Reshaping a nanobody against a Spo0A homolog

The starting design is a nanobody that lays its CDR3 loop along a strand of the target, a stage 0 sporulation protein A homolog from Oscillospiraceae (possibly a single domain). All structures and outcomes here are computed predictions, not laboratory measurements.

Target: MTILVVDDSIFVRQFIKKYLLEINPNIELDFAASGEEGYEIYQEKHPNLIITDLLMPGMGGQEFIEKIRSTDKKTKIVVLTADIQKTVKEEIAQLKVTAFLNKPINKDSIKFISGLVEE

Starting nanobody: QVQLVESGGGSVQAGGSLRLSCAASGYTFRIESMAWFRQAPGKGDERVAVINTGDNSKNYADSVKGRFTISQDNAKNTVYLQMNSLKPEDTALYYCASLVFLSDGFFLINWGQGTQVTVSS

Folding the sequences together gives this model.
Amino acid sequence: MTILVVDDSIFVRQFIKKYLLEINPNIELDFAASGEEGYEIYQEKHPNLIITDLLMPGMGGQEFIEKIRSTDKKTKIVVLTADIQKTVKEEIAQLKVTAFLNKPINKDSIKFISGLVEE
Amino acid sequence: QVQLVESGGGSVQAGGSLRLSCAASGYTFRIESMAWFRQAPGKGDERVAVINTGDNSKNYADSVKGRFTISQDNAKNTVYLQMNSLKPEDTALYYCASLVFLSDGFFLINWGQGTQVTVSS
């Protein structure tokens, strides 16, 4: 089972790595700091789940998701957002994503992500 | 987990009508809104209608306004899409989505498999 994490915050990437591997050490994790890097890894690895921020320098999360969805309607995509109410209202019908999680992420967020991968 | 089952698709002549249903099932989840999307051959997905299940507010794509009506039956956790004055360009796979509130800070989106609508000239 493979997860791609796309977030420009090293703290977010390290948090996910530590606690997700603590729950399930068999998960393969790939990390990207930008949408451009994320898309390259997506094309090479074809992950089972993608976790992405929307606000990143360069290619943001929305453009990243749109590029994936132009050819791939099945890969699960989880969006991390600091304002979940606004994001959900504005984005639900346009991005074809699996879930929205509020920032800051916590251990409950990690349990939710683990459940989506194992589904 | 919420499961979505679409029905009511089929073939119809231009000018005809169809009524699509999307039945949601699952345990103790609160559905915040439901939407209908369509995928026409060679085109991207288009959101055609959205209903907020709490206040019954509705929004439509310009391409279907005045011809399509979204409605709900909250007792059955079902939404409907009444499609009138159908045109060949309405031919698409129609599928529904639900926005489910799980807990503060956690929303899940469920996607249906879809039902085909074909409109002949």
């Amino acid at each position: 089972m493979t997860i791609l994490v796309v977030d420009d915050s090293i703290f977010v990437r390290q948090f996910i790595k530590k606690y997700l591997l603590e729950i399930n050490p068999n998960i393969e994790l790939d990390f990207a700091a930008s949408g451009e890097e994320g898309y390259e890894i997506y094309q090479e690895k074809h992950p089972n789940l993608i976790i992405t921020d929307l606000l990143m320098p360069g290619m943001g999360g929305q453009e990243f998701i749109e590029k994936i969805r132009s050819t791939d309607k099945k890969t699960k995509i989880v969006v991390l957002t600091a304002d979940i109410q606004k994001t959900v209202k504005e984005e639900i019908a346009q991005l074809k994503v699996t879930a929205f999680l509020n920032k800051p992420i916590n251990k409950d967020s990690i349990k939710f992500i683990s459940g989506l991968v194992e589904e | 987990q919420v499961q979505l089952v679409e029905s009511g698709g089929g073939s119809v002549q231009a000018g005809g009508s169809l009524r699509l249903s999307c039945a949601a099932s699952g345990y103790t989840f609160r559905i915040e809104s439901m939407a209908w999307f369509r995928q026409a051959p060679g085109k991207g997905d288009e959101r055609v209608a959205v209903i907020n299940t709490g206040d019954n507010s509705k929004n439509y794509a310009d391409s279907v306004k005045g011809r399509f009506t979204i409605s709900q039956d909250n007792a059955k956790n079902t939404v409907y899409l009444q499609m009138n004055s159908l045109k060949p360009e309405d031919t698409a796979l129609y599928y529904c989505a639900s926005l489910v509130f799980l807990s503060d800070g956690f929303f899940l989106i469920n996607w249906g498999q879809g039902t085909q609508v074909t409109v002949s000239s």

Numbering is sequential along each chain, with no antibody scheme. Binder F107 and I109 form backbone hydrogen bonds with target F100 and T98, while CDR3 side chains reach neighboring helices. In the framework, binder D45 forms salt bridges with target K73 and K96, and binder Y95 and W111 rest against that K96. Every mutation is in the binder and is made on the running best, initially this design.

Problem: Binder F106 lies against target L101, D108, S109 and F112, while binder S33, G105 and L108 only graze the target. What does S33D/G105A/F106K/L108Y do?

Solution: Predicted binding is reduced, and no reliable pose emerges. A charged lysine may suit the hydrophobic L101/F112 patch poorly, though the other mutations could contribute.

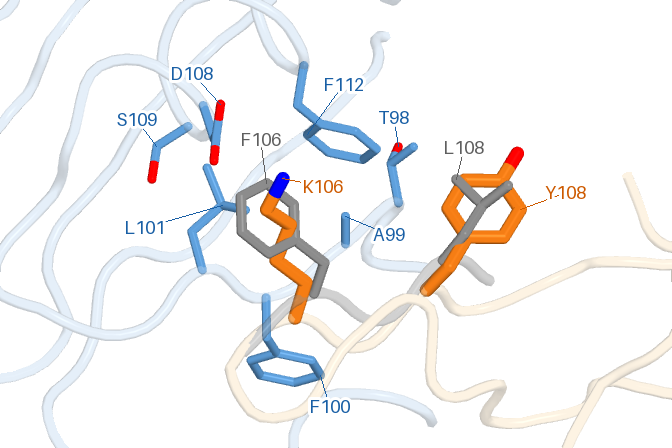
F106K/L108Y near target A99, L101 and F112, with old side chains gray, new ones orange and target residues blue. Each close-up shows one of several predicted models, with close polar atoms joined by dashes; the text counts only contacts that most of the models share.

Problem: Binder L108 brushes target T98, A99, F112 and L116. How does L108Q fare alone?

Solution: It scores below the running best, with an uncertain placement. Glutamine may give up light hydrophobic contact without finding a polar partner.

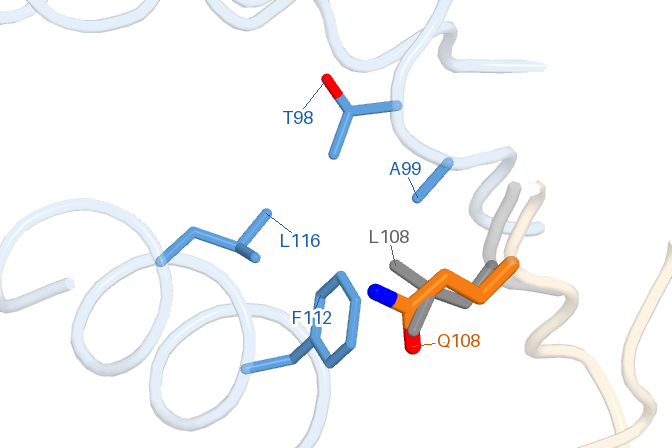
L108Q beside target T98, A99, F112 and L116.

Problem: Binder F106 covers target L101 and F112, and binder I109 sits against target I92, V97, T98 and F100. What follows from F106T/I109R?

Solution: The variant underperforms in silico and has no dependable pose. Both mutations put polar groups on largely nonpolar surfaces, so either could be responsible.

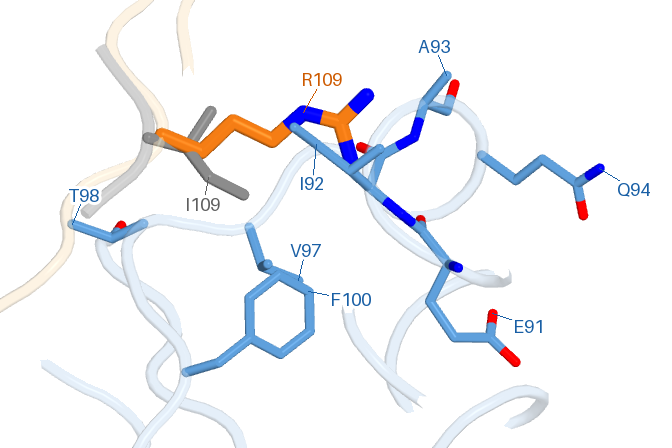
I109R near target I92, V97 and F100, overlaid on the earlier design's pose.

Problem: Binder L99 touches target V88 and I92, and binder L102 touches target F112. What about L99Y/L102H?

Solution: Predicted affinity decreases, and the complex is poorly defined. These more polar rings may match their hydrophobic neighbors less well than leucine.

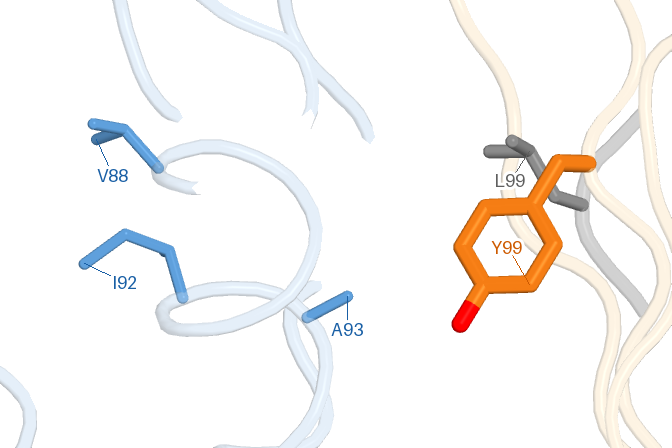
L99Y with target V88, I92 and A93.

Problem: Binder S33 skims target I92, binder G105 and L108 lightly meet the target strand, and binder I109 nestles against target V97 and F100. How does S33L/G105N/L108N/I109M compare?

Solution: It scores below the running best. With no trustworthy pose, there are no contacts to show which mutation matters.

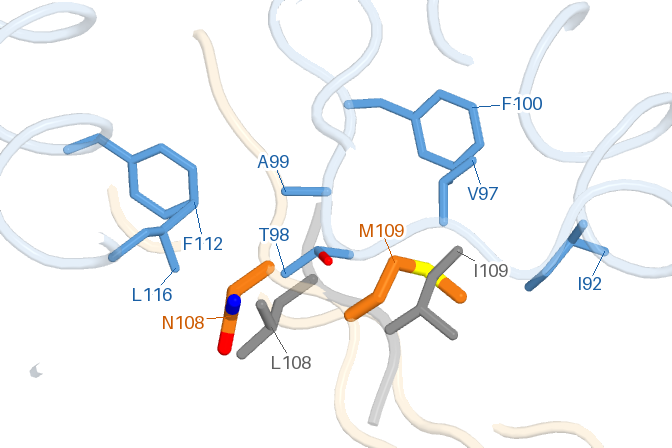
L108N/I109M near target V97, T98, F100 and F112.

Problem: Binder L102 and F106 share target F112, with F106 also reaching target L101, D108 and S109. What does L102V/F106I do?

Solution: Predicted binding is greatly improved, making this the running best. Both new residues touch target F112, and binder I106 keeps target L101 but leaves D108 and S109. Binder I109 loses side-chain contact with target V97 and T98. Compact branched side chains may seat the loop better, but the contacts do not explain the gain, and neither mutation is isolated.

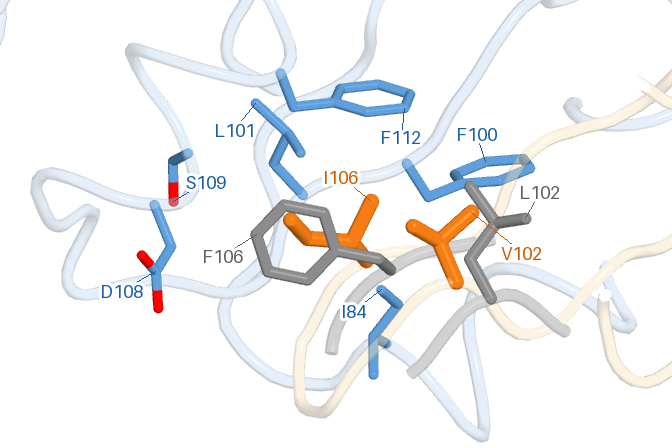
L102V/F106I around target L101 and F112.

Problem: Binder L99 now meets target V88, I106 meets target L101 and F112, F107 meets target I84, Q85, V88 and F100, and L108 meets target T98. What comes of L99F/I106F/F107H/L108W?

Solution: Predicted affinity decreases sharply. Binder F99 and F106 touch more of the target, and W108 moves to target L116. Binder H107 retains its backbone bond, but its side chain keeps only target I84. That lost hydrophobic cover, or undoing F106I, may outweigh the additions.

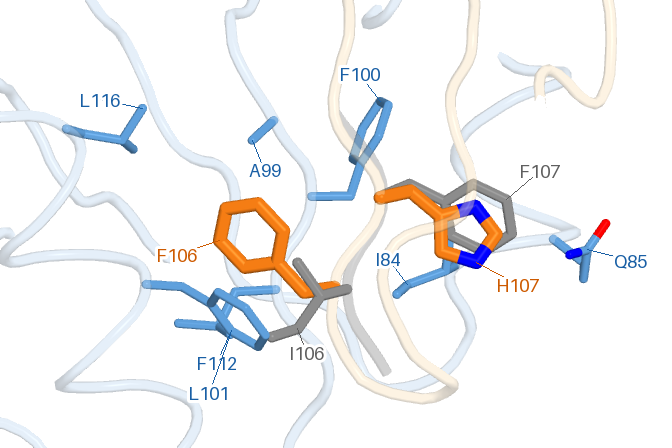
I106F/F107H among target I84, F100, L101 and F112.

Problem: The same binder residues, L99, I106, F107 and L108, span target V88, the strand and F112. How does L99M/I106Q/F107P/L108S fare?

Solution: It scores far below the running best and finds no convincing pose. Proline lacks the amide hydrogen used in backbone pairing with target F100, a plausible cause alongside the added polarity.

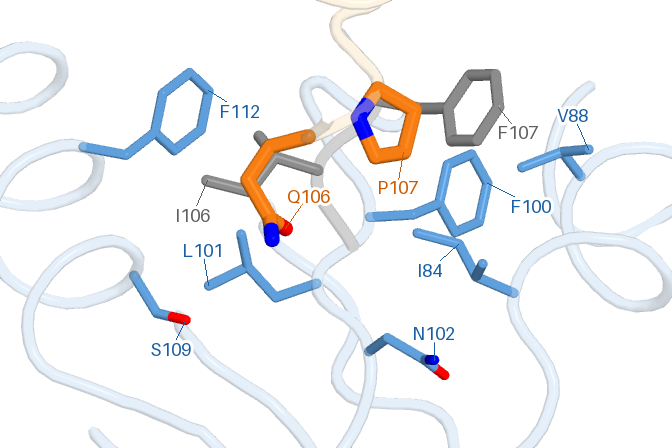
I106Q/F107P near target F100, L101 and F112, overlaid on the earlier design's pose.

Problem: Binder I106 leans on target L101 and F112, and binder L108 on target T98. What is the effect of I106T/L108T?

Solution: Predicted binding is strongly reduced, leaving the placement unresolved. Threonine is branched like isoleucine but carries a hydroxyl, so shape alone may not suffice at 106. L108T could also contribute.

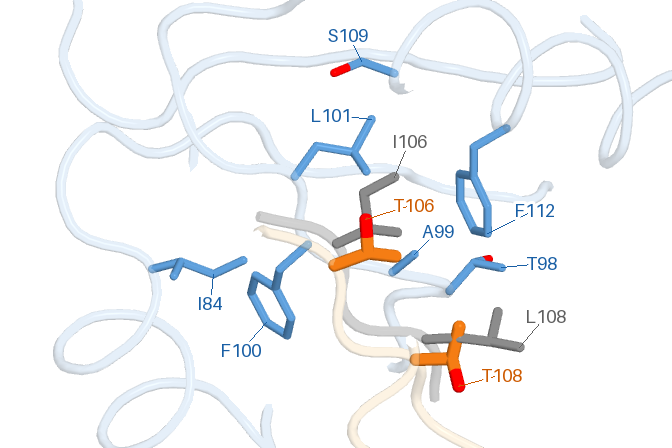
I106T/L108T near target T98, L101 and F112.

Problem: Binder G105, F107 and I109 bond to the backbone of target N102, F100 and T98, respectively, with binder L108 touching T98. What does G105N/F107L/L108P/I109L do?

Solution: It underperforms in silico, and the pose shifts. The backbone bonds survive, binder N105 adds hydrogen bonds to target N102 and S109, and binder E32 and D55 pair with target K89 and K86. However, binder D45 loses target K73, Y95 loses target K96, and L107 loses its side-chain contacts. Proline may distort the loop.

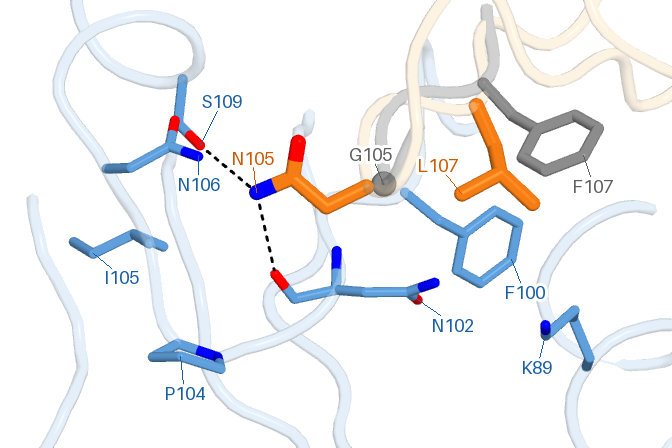
G105N/F107L near target F100, N102 and S109.

Problem: Binder L108 contacts only target T98. What happens with L108F?

Solution: Predicted binding is essentially unchanged. The ring keeps T98 and reaches target F112 and L116, suggesting that extra hydrophobic contact here counts for little.

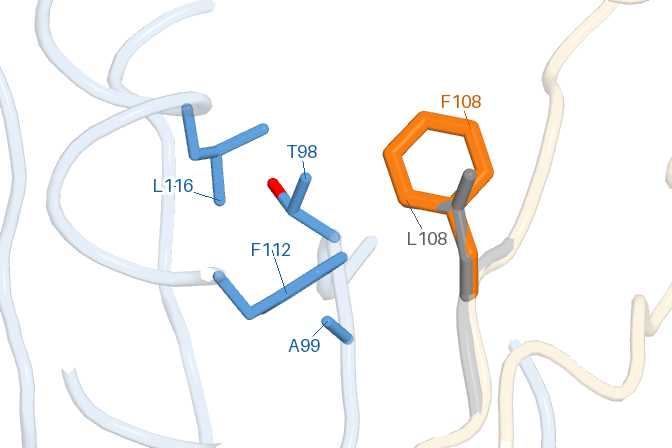
L108F beside target T98, F112 and L116.

Problem: Binder G105 holds target N102 through its backbone. How does G105Y compare?

Solution: It scores about level with the running best. Tyrosine keeps the bond and rests on N102, and binder F101 gains target I84 and Q85. Contacts lost by binder L99, V102 and I109 may cancel those gains.

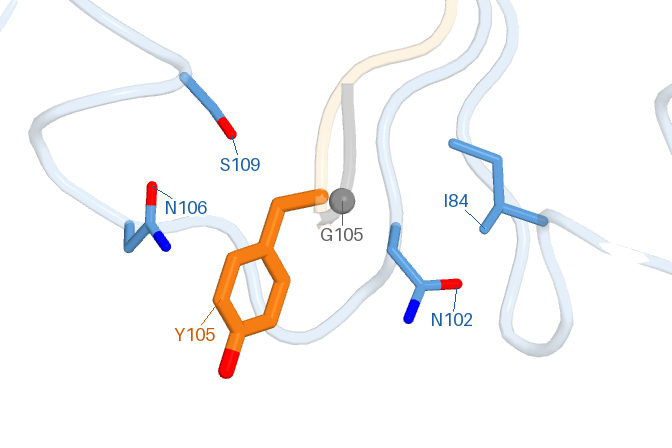
G105Y near target I84 and N102.

Problem: Binder L108 still sits against target T98. What does L108R do?

Solution: Predicted affinity increases, and this becomes the running best. Arginine touches target F112 and forms a salt bridge with target E119. Since phenylalanine also reaches F112 without benefit, the charge pair is the likely reason.

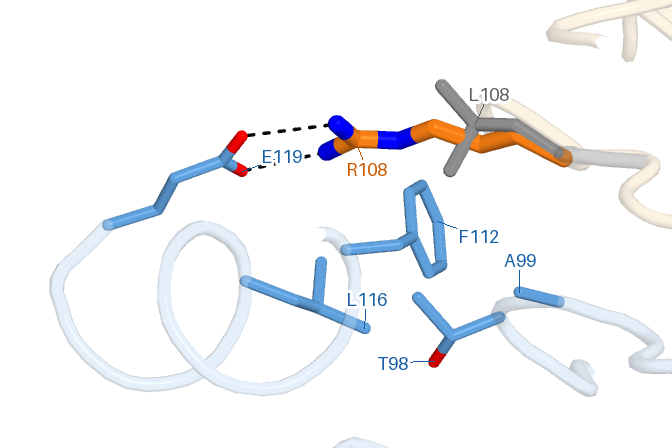
L108R with target F112, L116 and E119.

Problem: Binder G105 bonds to target N102, F107 covers target I84, Q85 and V88, R108 pairs with target E119, and I109 touches target A93 and F100. What about G105T/F107Y/R108N/I109S?

Solution: Predicted binding is reduced. Binder T105 adds contact with target N102, while Y107 and N108 hydrogen-bond to target Q85 and the T98 backbone. These probably cannot repay the loss of the salt bridge and of the hydrophobic contacts at binder 102 and 109.

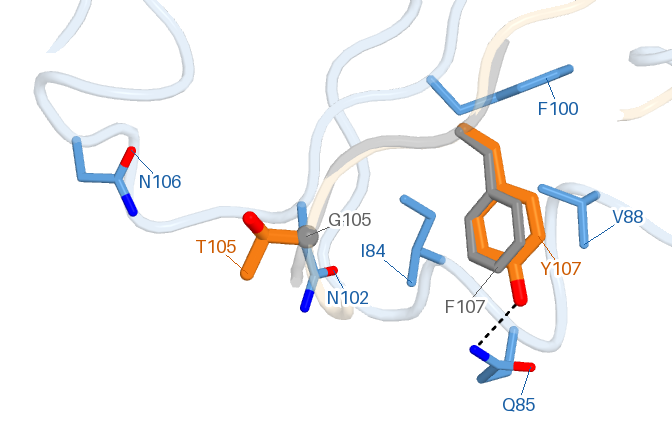
G105T/F107Y near target Q85, V88 and N102.

Problem: Binder F107 lies over target I84, Q85 and V88. How does F107L fare alone?

Solution: Predicted affinity holds roughly steady. Leucine touches target I84, V88 and F100 and keeps the backbone bond, so a ring seems unnecessary. Binder R47 gains bonds to the target backbone at V88 and K89, while binder L99 and I109 shed contacts.

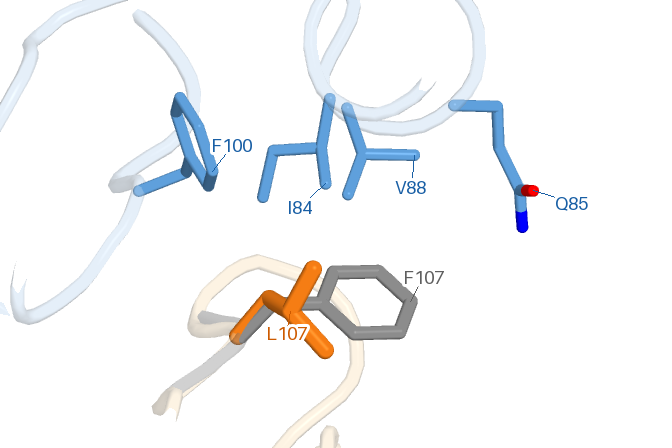
F107L among target I84, Q85, V88 and F100.

Problem: Binder E32 has no consistent partner, L99 touches target V88, G105 bonds to target N102, and F107 covers target I84, Q85 and V88. What does E32V/L99F/G105N/F107L do?

Solution: It outperforms the running best in silico and replaces it. Binder V32 remains unpartnered, F99 keeps target V88, and L107 meets target I84, V88 and F100. Binder N105 adds a side-chain hydrogen bond to target N102, and binder R47 engages target V88, K89 and Q94. These polar contacts may help, but only F107L has been tried alone, with little effect.

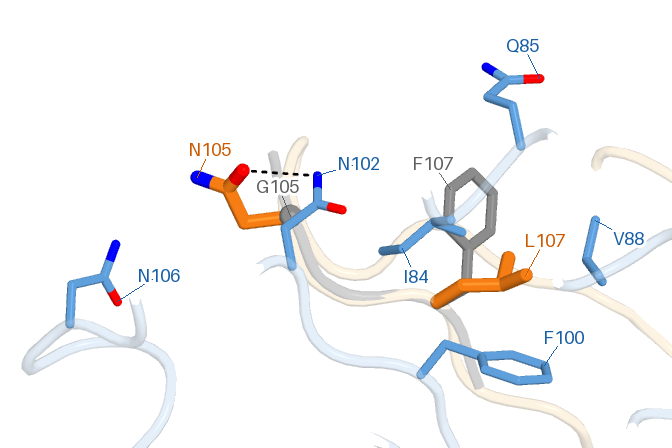
G105N/F107L near target I84, V88, F100 and N102.

The overall best carries E32V/L99F/L102V/G105N/F106I/F107L/L108R. It scores far above the start, with a confidently predicted interface.

Final nanobody: QVQLVESGGGSVQAGGSLRLSCAASGYTFRIVSMAWFRQAPGKGDERVAVINTGDNSKNYADSVKGRFTISQDNAKNTVYLQMNSLKPEDTALYYCASFVFVSDNILRINWGQGTQVTVSS

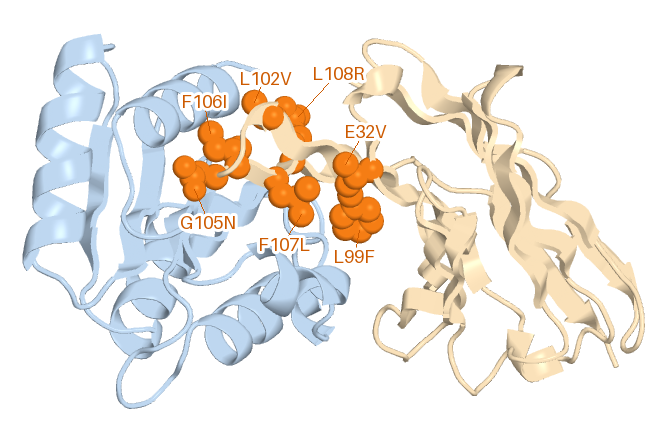
The final complex, with the target pale blue, the binder pale orange and side chains that differ from the start as orange spheres.

The predictions favor a CDR3 whose backbone at 105, 107 and 109 pairs with target N102, F100 and T98. They favor isoleucine at binder 106 against target L101 and F112, together with valine at 102, and phenylalanine or leucine at 107 over target I84 and V88. Arginine at binder 108, reaching target E119, is the clearest single gain.

More tentatively, they favor asparagine at binder 105, leucine or phenylalanine at 99, and isoleucine kept at 109. Framework residues D45, R47, Y95 and W111 support the modelled interface around target K73, K89 and K96.

Variants with polar residues at binder 106 or 109, or proline at 107 or 108, all underperform in silico, though always alongside other mutations. Glutamine at 108 does so alone on the starting design, and added aromatic bulk at 105 or 108 brings no predicted benefit.